A nanobody against a MarR family regulator, one replacement at a time

The surface this nanobody covers is mostly helical, formed by a stretch in the N-terminal half of the target and another near its C-terminus. The target is a DNA-binding transcriptional regulator of the MarR family, from Alteromonadaceae. All structures and binding changes described here are computed predictions, not experimental observations.

Target sequence: MSSLTHSMQLILTLVKTQGQVLKPLESTLSVHGISFTEWLVMHRLYQSSDHTIKRVSLADAIGVTASGVTRLLLPMEKVGWVERVTNARDARVSLVRLTSGGLEAYQQATNSIEHAANRVTNMMNQQQVEQCMGLLSSLHLSAIDAAQLS

Starting nanobody (VHH) sequence: QVQLVESGGGLVQAGGSLRLSCAASGRTSDIYAMGWFRQAPGKEREFVAAIQWIGGNTYYADSVKGRFTISRDNAKNTVYLQMNSLKPEDTAVYYCAAESWLGNPFRPEYYDYWGQGTQVTVSS

Computed backbone of the complex, before any changes:
Amino acid sequence: MSSLTHSMQLILTLVKTQGQVLKPLESTLSVHGISFTEWLVMHRLYQSSDHTIKRVSLADAIGVTASGVTRLLLPMEKVGWVERVTNARDARVSLVRLTSGGLEAYQQATNSIEHAANRVTNMMNQQQVEQCMGLLSSLHLSAIDAAQLS
Amino acid sequence: QVQLVESGGGLVQAGGSLRLSCAASGRTSDIYAMGWFRQAPGKEREFVAAIQWIGGNTYYADSVKGRFTISRDNAKNTVYLQMNSLKPEDTAVYYCAAESWLGNPFRPEYYDYWGQGTQVTVSS
């Protein structure tokens, strides 16, 4: 007699659901030549003052390592979506900025991905979406707290 | 970009009440959460309370639970901090902040936008 706890069942459900949700989003973004992870990078930059953020803060925001964010940024820099900015007062601080070309690409892709997101949530009404976001936020905080207790 | 304007600070006797307001303008659809932090002279800025913009979850520092209430008015893009049973230890500059990305609402480094601060002084 061994069934997984409801906590483990929830975690497995999240993993499977993420995979299914990302498929239509990636498909939509591929028309723009942008991966979901690249869109996520541009979105975080767009939300920042002067569209600029520390490289380490960007890595933390999207949930990857410092080397992981560097691997993401290299091709984005080559296509002209992002650029490096150095802090003249402290060379240890590496900044990333969304370019005007990146902003345009981001905005065009965002129009398309918003439609895809609406289709993904079409079986949920607004109240259900809000409740789900609240529950996911509580799980997010609980996970952060659990990682720090170790 | 998001701009935050605070109001409602002032001088009050211990045991009294104040209500702080923080009005958000600009790209307010980007806000995931708003919160209040405070900083007393010679101390680090500390978390007071936060509210999710969507979903409505609220979070409080242990030192203010039961005395402070955070709320929002969606029509006005405004958050309020109702502070009751004020103590001299609550004396600080209170800052409104907005988080545009799901992170850790208890930590100031996860907030992208900040207000100018409003002084709250609680006399004994």

Residues are numbered sequentially along each chain, not by an antibody scheme. At the start, the binder's CDR1 meets target Y46, and CDR2 lies along the helix bearing target E130, M133, S138 and L141. CDR3 spans both stretches, reaching target L40, H43, R44, Q47, D60 and A61 as well as H140 and L141. Each step makes a replacement in the parent, meaning the best design so far, and is judged against it.

The first step is N104->M in CDR3, where the asparagine only grazes target I144. With methionine installed, the binder is predicted to be inferior, and the starting design remains the parent. The variant has no reliably modelled pose, so its contacts cannot explain the result. One possibility is that asparagine helps to shape the loop.

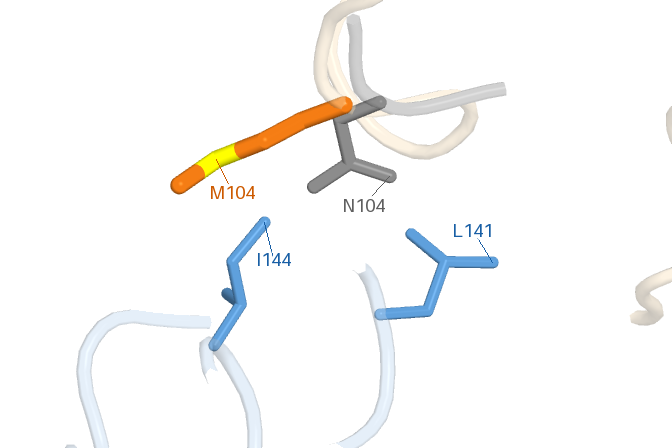
N104->M beside target L141 and I144, with the old side chain in gray, the new one in orange and target residues in blue. The close-ups each come from a single predicted structure, whose polar contacts are dashed; the discussion ignores those that don't recur across predictions.

Next comes Q52->E in CDR2, where the glutamine brushes target G134 and S137. If the binder takes on this replacement, its engagement will likely be preserved, so the parent stays. The glutamate hydrogen-bonds to S137, and binder Q1 settles against target S49. The new bond may only repay the cost of drawing a charged group away from water.

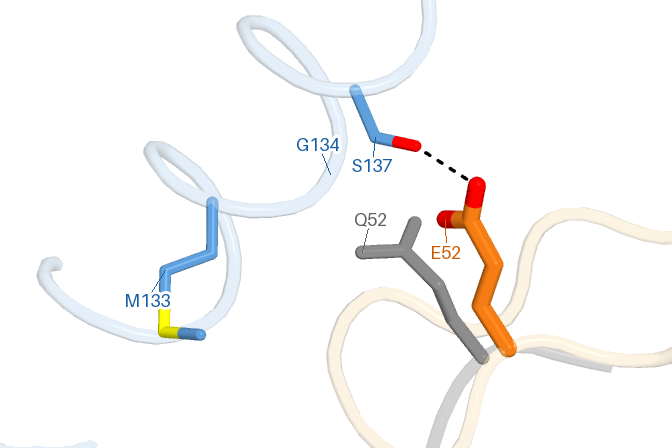
Q52->E with target M133, G134 and S137.

S100->V changes a CDR3 serine that rests against target Q47 and hydrogen-bonds to it through the binder's backbone. The replacement is predicted to be favorable for binding, and this variant becomes the parent. Valine makes the same contacts, so they do not account for the gain. Its branched, nonpolar side chain may fit more snugly or steady the loop, while the backbone bond needs no serine hydroxyl.

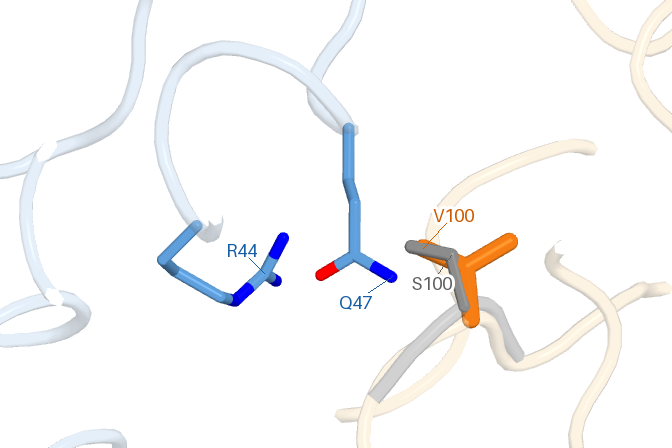
S100->V with target R44 and Q47.

Next door, W101->L replaces a tryptophan that lies against target L40, H43, R44, Q47 and A61 and hydrogen-bonds to the backbone of A61. As a variant of the parent, this is expected to be a far weaker binder, and it is dropped. No dependable pose emerges. Leucine is hydrophobic too, but it lacks the broad ring and its NH donor, so it probably cannot fill this site.

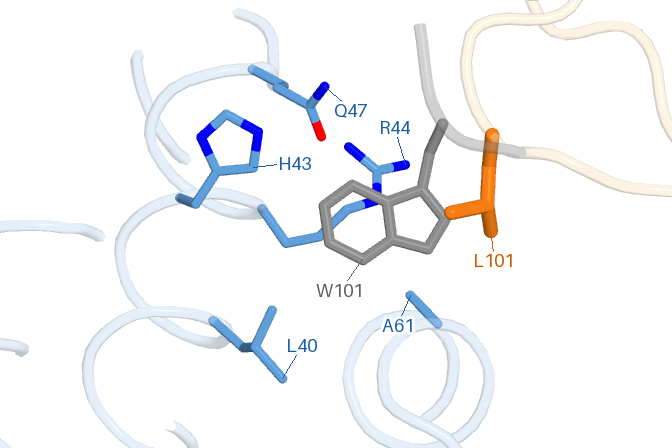
W101->L among target L40, H43, R44, Q47 and A61.

Back in CDR2, N57->R alters an asparagine that hydrogen-bonds to target S138 and the backbone of G134. Predicted affinity turns out essentially unchanged, and the parent is kept. Arginine retains a bond to S138 but not to G134, while binder Q1 gains one to target H51. The position seems to have room for a long, charged side chain without profiting from it.

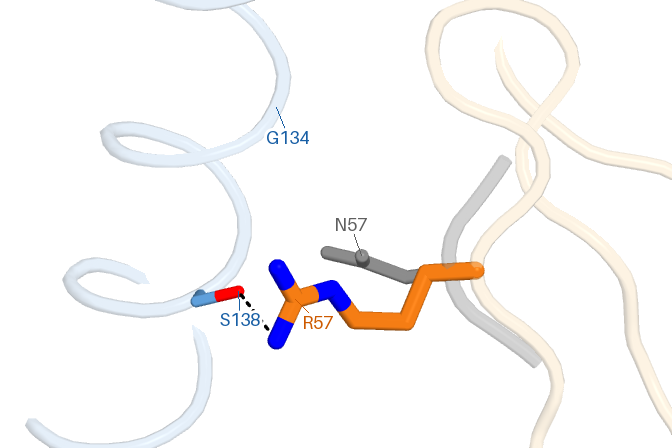
N57->R with target G134 and S138.

F106->V shrinks a CDR3 phenylalanine that leans on target L141. With valine installed, the binder is modelled as equivalent, and the parent stands. Valine has no lasting contact with the target, and binder N57 loses its bond to target G134. The ring apparently contributes little, perhaps because binder Y59 and P105 also cover L141 in the parent.

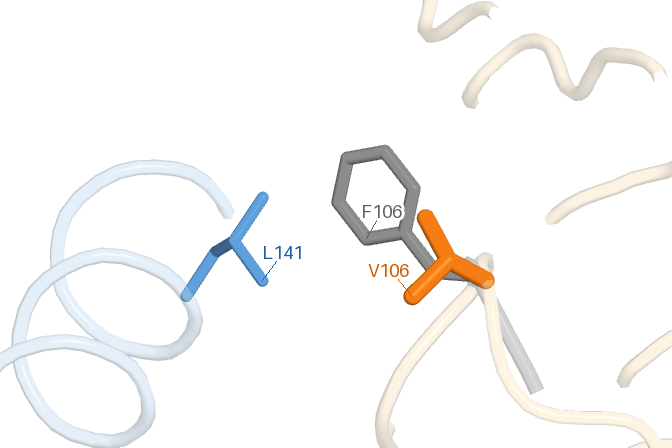
F106->V beside target L141.

D112->G removes the side chain of a CDR3 aspartate that forms a salt bridge with target R44. Engagement will likely be severely impaired, so the replacement is not carried forward. Glycine makes no persistent contact, and binder W101 comes away from target Q47. The lost charge pair is the natural suspect, although glycine could also loosen the loop.

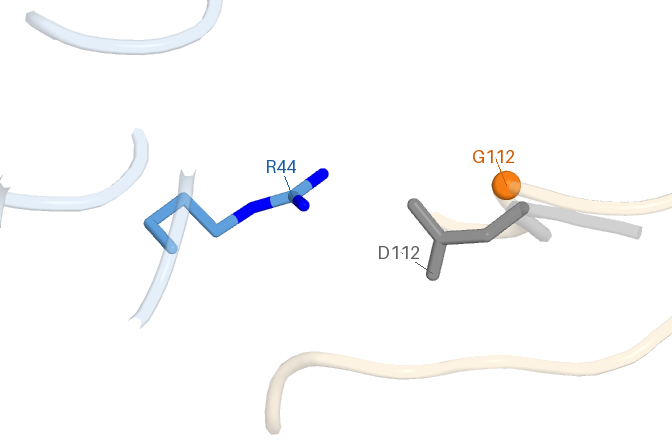
D112->G beside target R44.

In CDR1, R27->M exchanges an arginine that both hydrogen-bonds to target Y46 and lies against it. The replacement is computed to be neutral for binding, leaving the parent as it is. Methionine keeps the packing and gives up the hydrogen bond. This suggests that neither that bond nor the positive charge is worth much here.

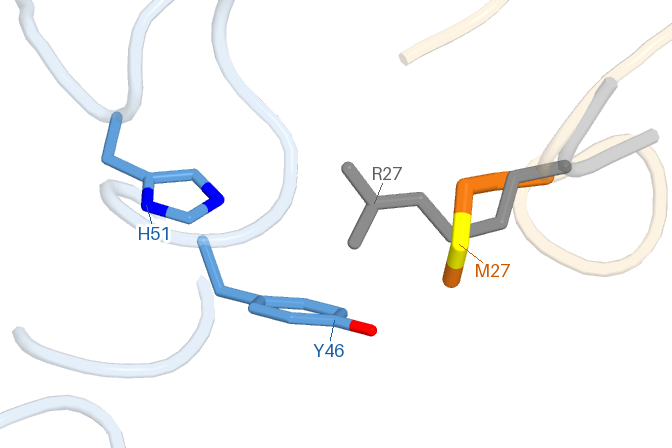
R27->M with target Y46 and H51.

G55->V adds a side chain at a CDR2 glycine that only skims target E130 and G134. This variant is predicted to bind about as effectively as the parent and is not adopted. Valine sits against G134, while binder N57 loses its bond to that residue's backbone. One small contact may simply be traded for another.

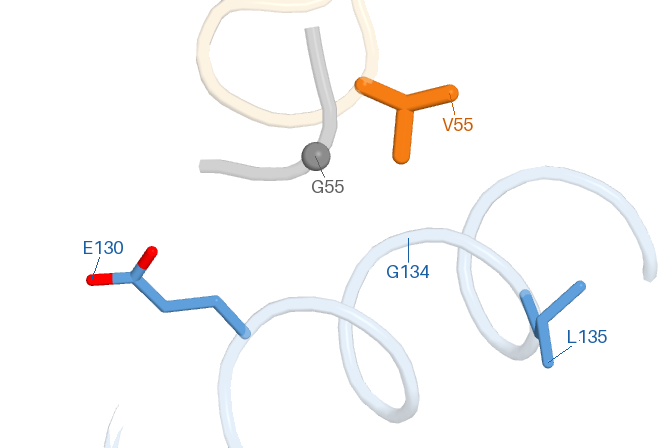
G55->V with target E130, G134 and L135.

D112->N returns to the aspartate paired with target R44, this time keeping its shape while removing its charge. Predicted affinity turns out lower, and the parent keeps its aspartate. Asparagine makes only glancing contact with R44. Since both uncharged replacements fare badly, the negative charge probably matters. The steeper fall with glycine suggests that having a side chain also helps, perhaps by restraining the loop.

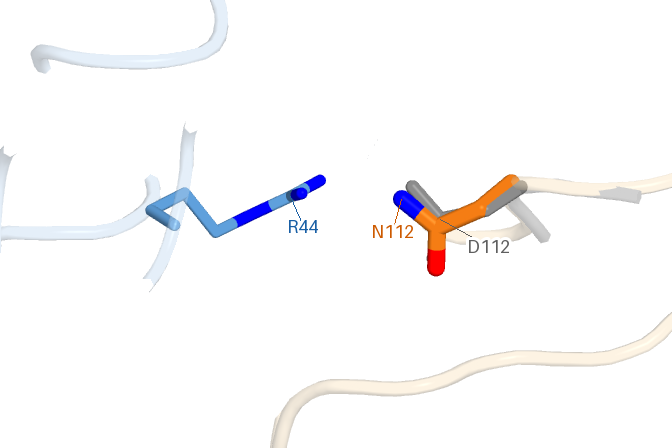
D112->N beside target R44.

I54->S puts a small polar residue in place of a CDR2 isoleucine that contacts target E130 and M133. With serine installed, the binder is expected to be equivalent, and the parent is retained. Serine still meets M133 but no longer E130. Hydrophobic bulk appears to add little at this end of the helix.

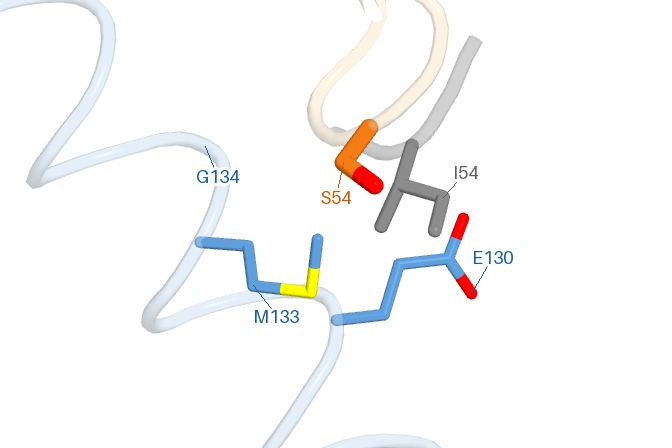
I54->S with target E130, M133 and G134.

G55->Q revisits the glycine that sits lightly against target E130 and G134. Engagement will likely be preserved, so the parent is unchanged. Glutamine rests on G134, binder Q1 bonds to target H51, and binder Y110 packs against target D60. Meanwhile, binder I54 leaves target M133 and binder N57 loses its G134 bond. As with valine, the extra bulk seems to reshuffle contacts with no net benefit.

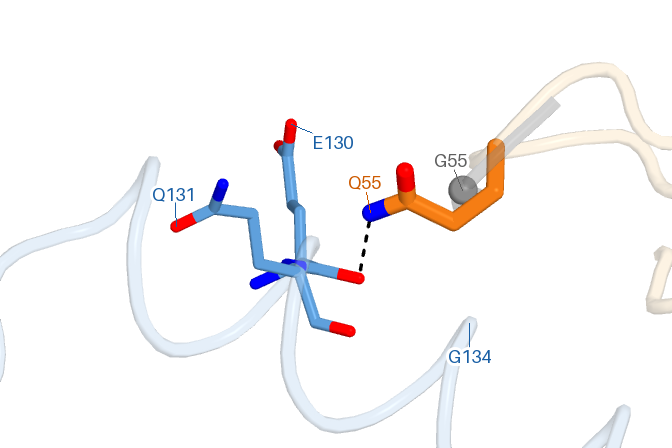
G55->Q with target E130, Q131 and G134.

N57->G strips away the side chain that hydrogen-bonds to target G134 and S138. The replacement is predicted to be neutral for binding and is set aside. Glycine holds no stable contact, binder Q52 moves against target S137, and binder W101 parts from target Q47. With arginine and glycine both tolerated, the asparagine's bonds look dispensable, possibly because water can satisfy the same groups.

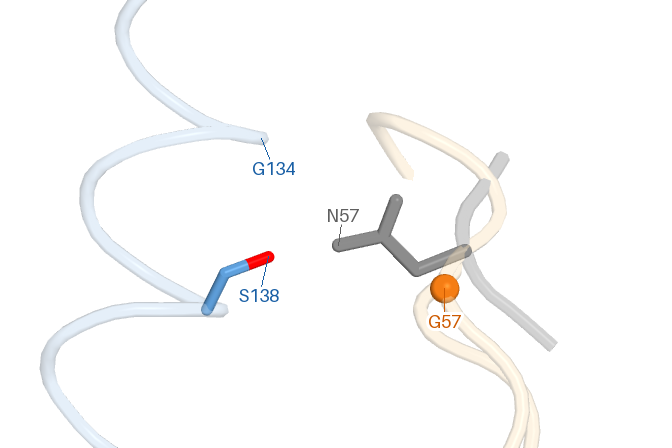
N57->G with target G134 and S138.

Y59->R replaces a CDR2 tyrosine that lies against target L141. This variant is predicted to be a far stronger binder and becomes the parent, carrying V100 with it. Arginine keeps the L141 contact and adds a salt bridge to target D145. Binder Q52 now touches target S137 and L141 and bonds to the S137 backbone. Binder I54 loses target E130, binder N57 its G134 bond, and binder W101 its contact with target H43. Arginine probably suits the site because its hydrocarbon stem can cover the leucine while its charged tip reaches the aspartate, though the shifts around it may contribute.

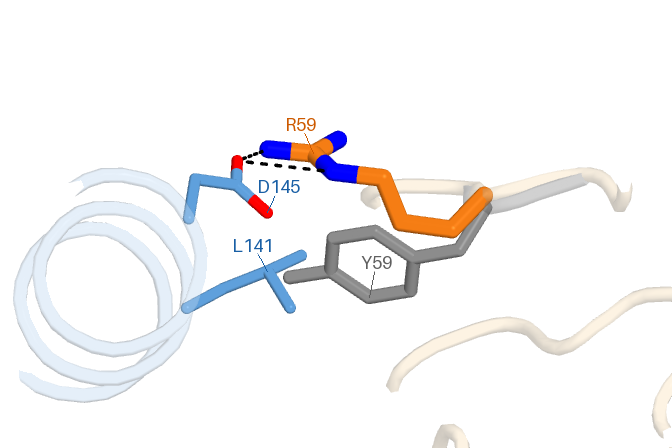
Y59->R with target L141 and D145, the old binder laid onto the new pose.

L102->K puts a charge on a CDR3 position where leucine rests against target H140. Predicted affinity turns out much lower, so the parent keeps its leucine. Lysine still touches H140, but binder Q52 loses its bond to the backbone of target S137. These modest changes do not fully explain so large a drop. A plausible cause is the cost of partly burying a charge with no acidic partner.

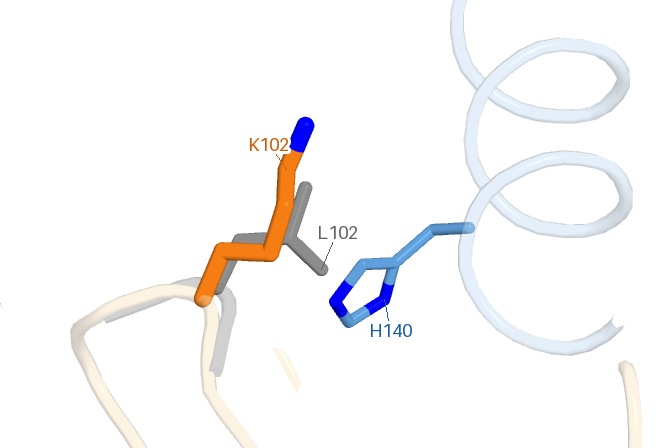
L102->K beside target H140.

The best design overall is therefore S100->V + Y59->R. It is predicted to bind far better than the starting nanobody, and its modelled interface is of moderate confidence.

Final sequence: QVQLVESGGGLVQAGGSLRLSCAASGRTSDIYAMGWFRQAPGKEREFVAAIQWIGGNTRYADSVKGRFTISRDNAKNTVYLQMNSLKPEDTAVYYCAAEVWLGNPFRPEYYDYWGQGTQVTVSS

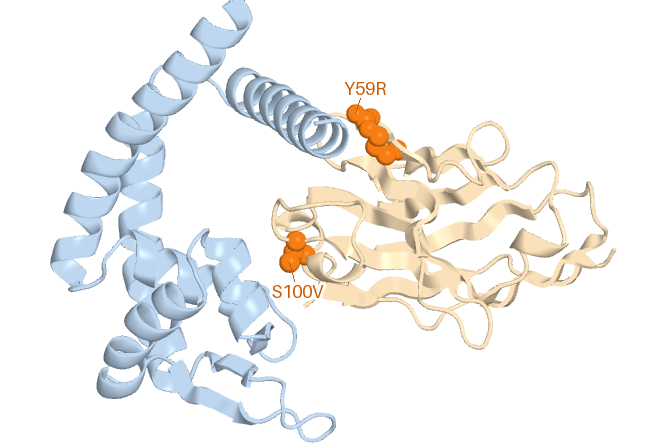
The whole final complex, with the target in pale blue, the binder in pale orange and the side chains changed by S100->V + Y59->R as orange spheres.

For this target, the predictions favor a binder that holds both stretches of the surface, each with nonpolar packing and a matched charge. On one side, they favor tryptophan at binder position 101 against target L40, R44 and A61, aspartate at 112 to pair with R44, and valine over serine at 100 beside target Q47. On the other, they favor arginine at binder position 59, lying across target L141 to reach D145, and nonpolar leucine at 102 against target H140. Asparagine is preferred to methionine at binder position 104, near target I144, for reasons that remain unclear.

The changes to avoid, on these predictions, are shrinking W101 to leucine, neutralizing D112, placing lysine at 102 and placing methionine at 104. Binder positions 27, 52, 54, 55, 57 and 106 tolerate the replacements tried, though all were tested before R59 was in place. Gaining or losing a hydrogen bond or a light contact at those positions makes little difference to predicted binding.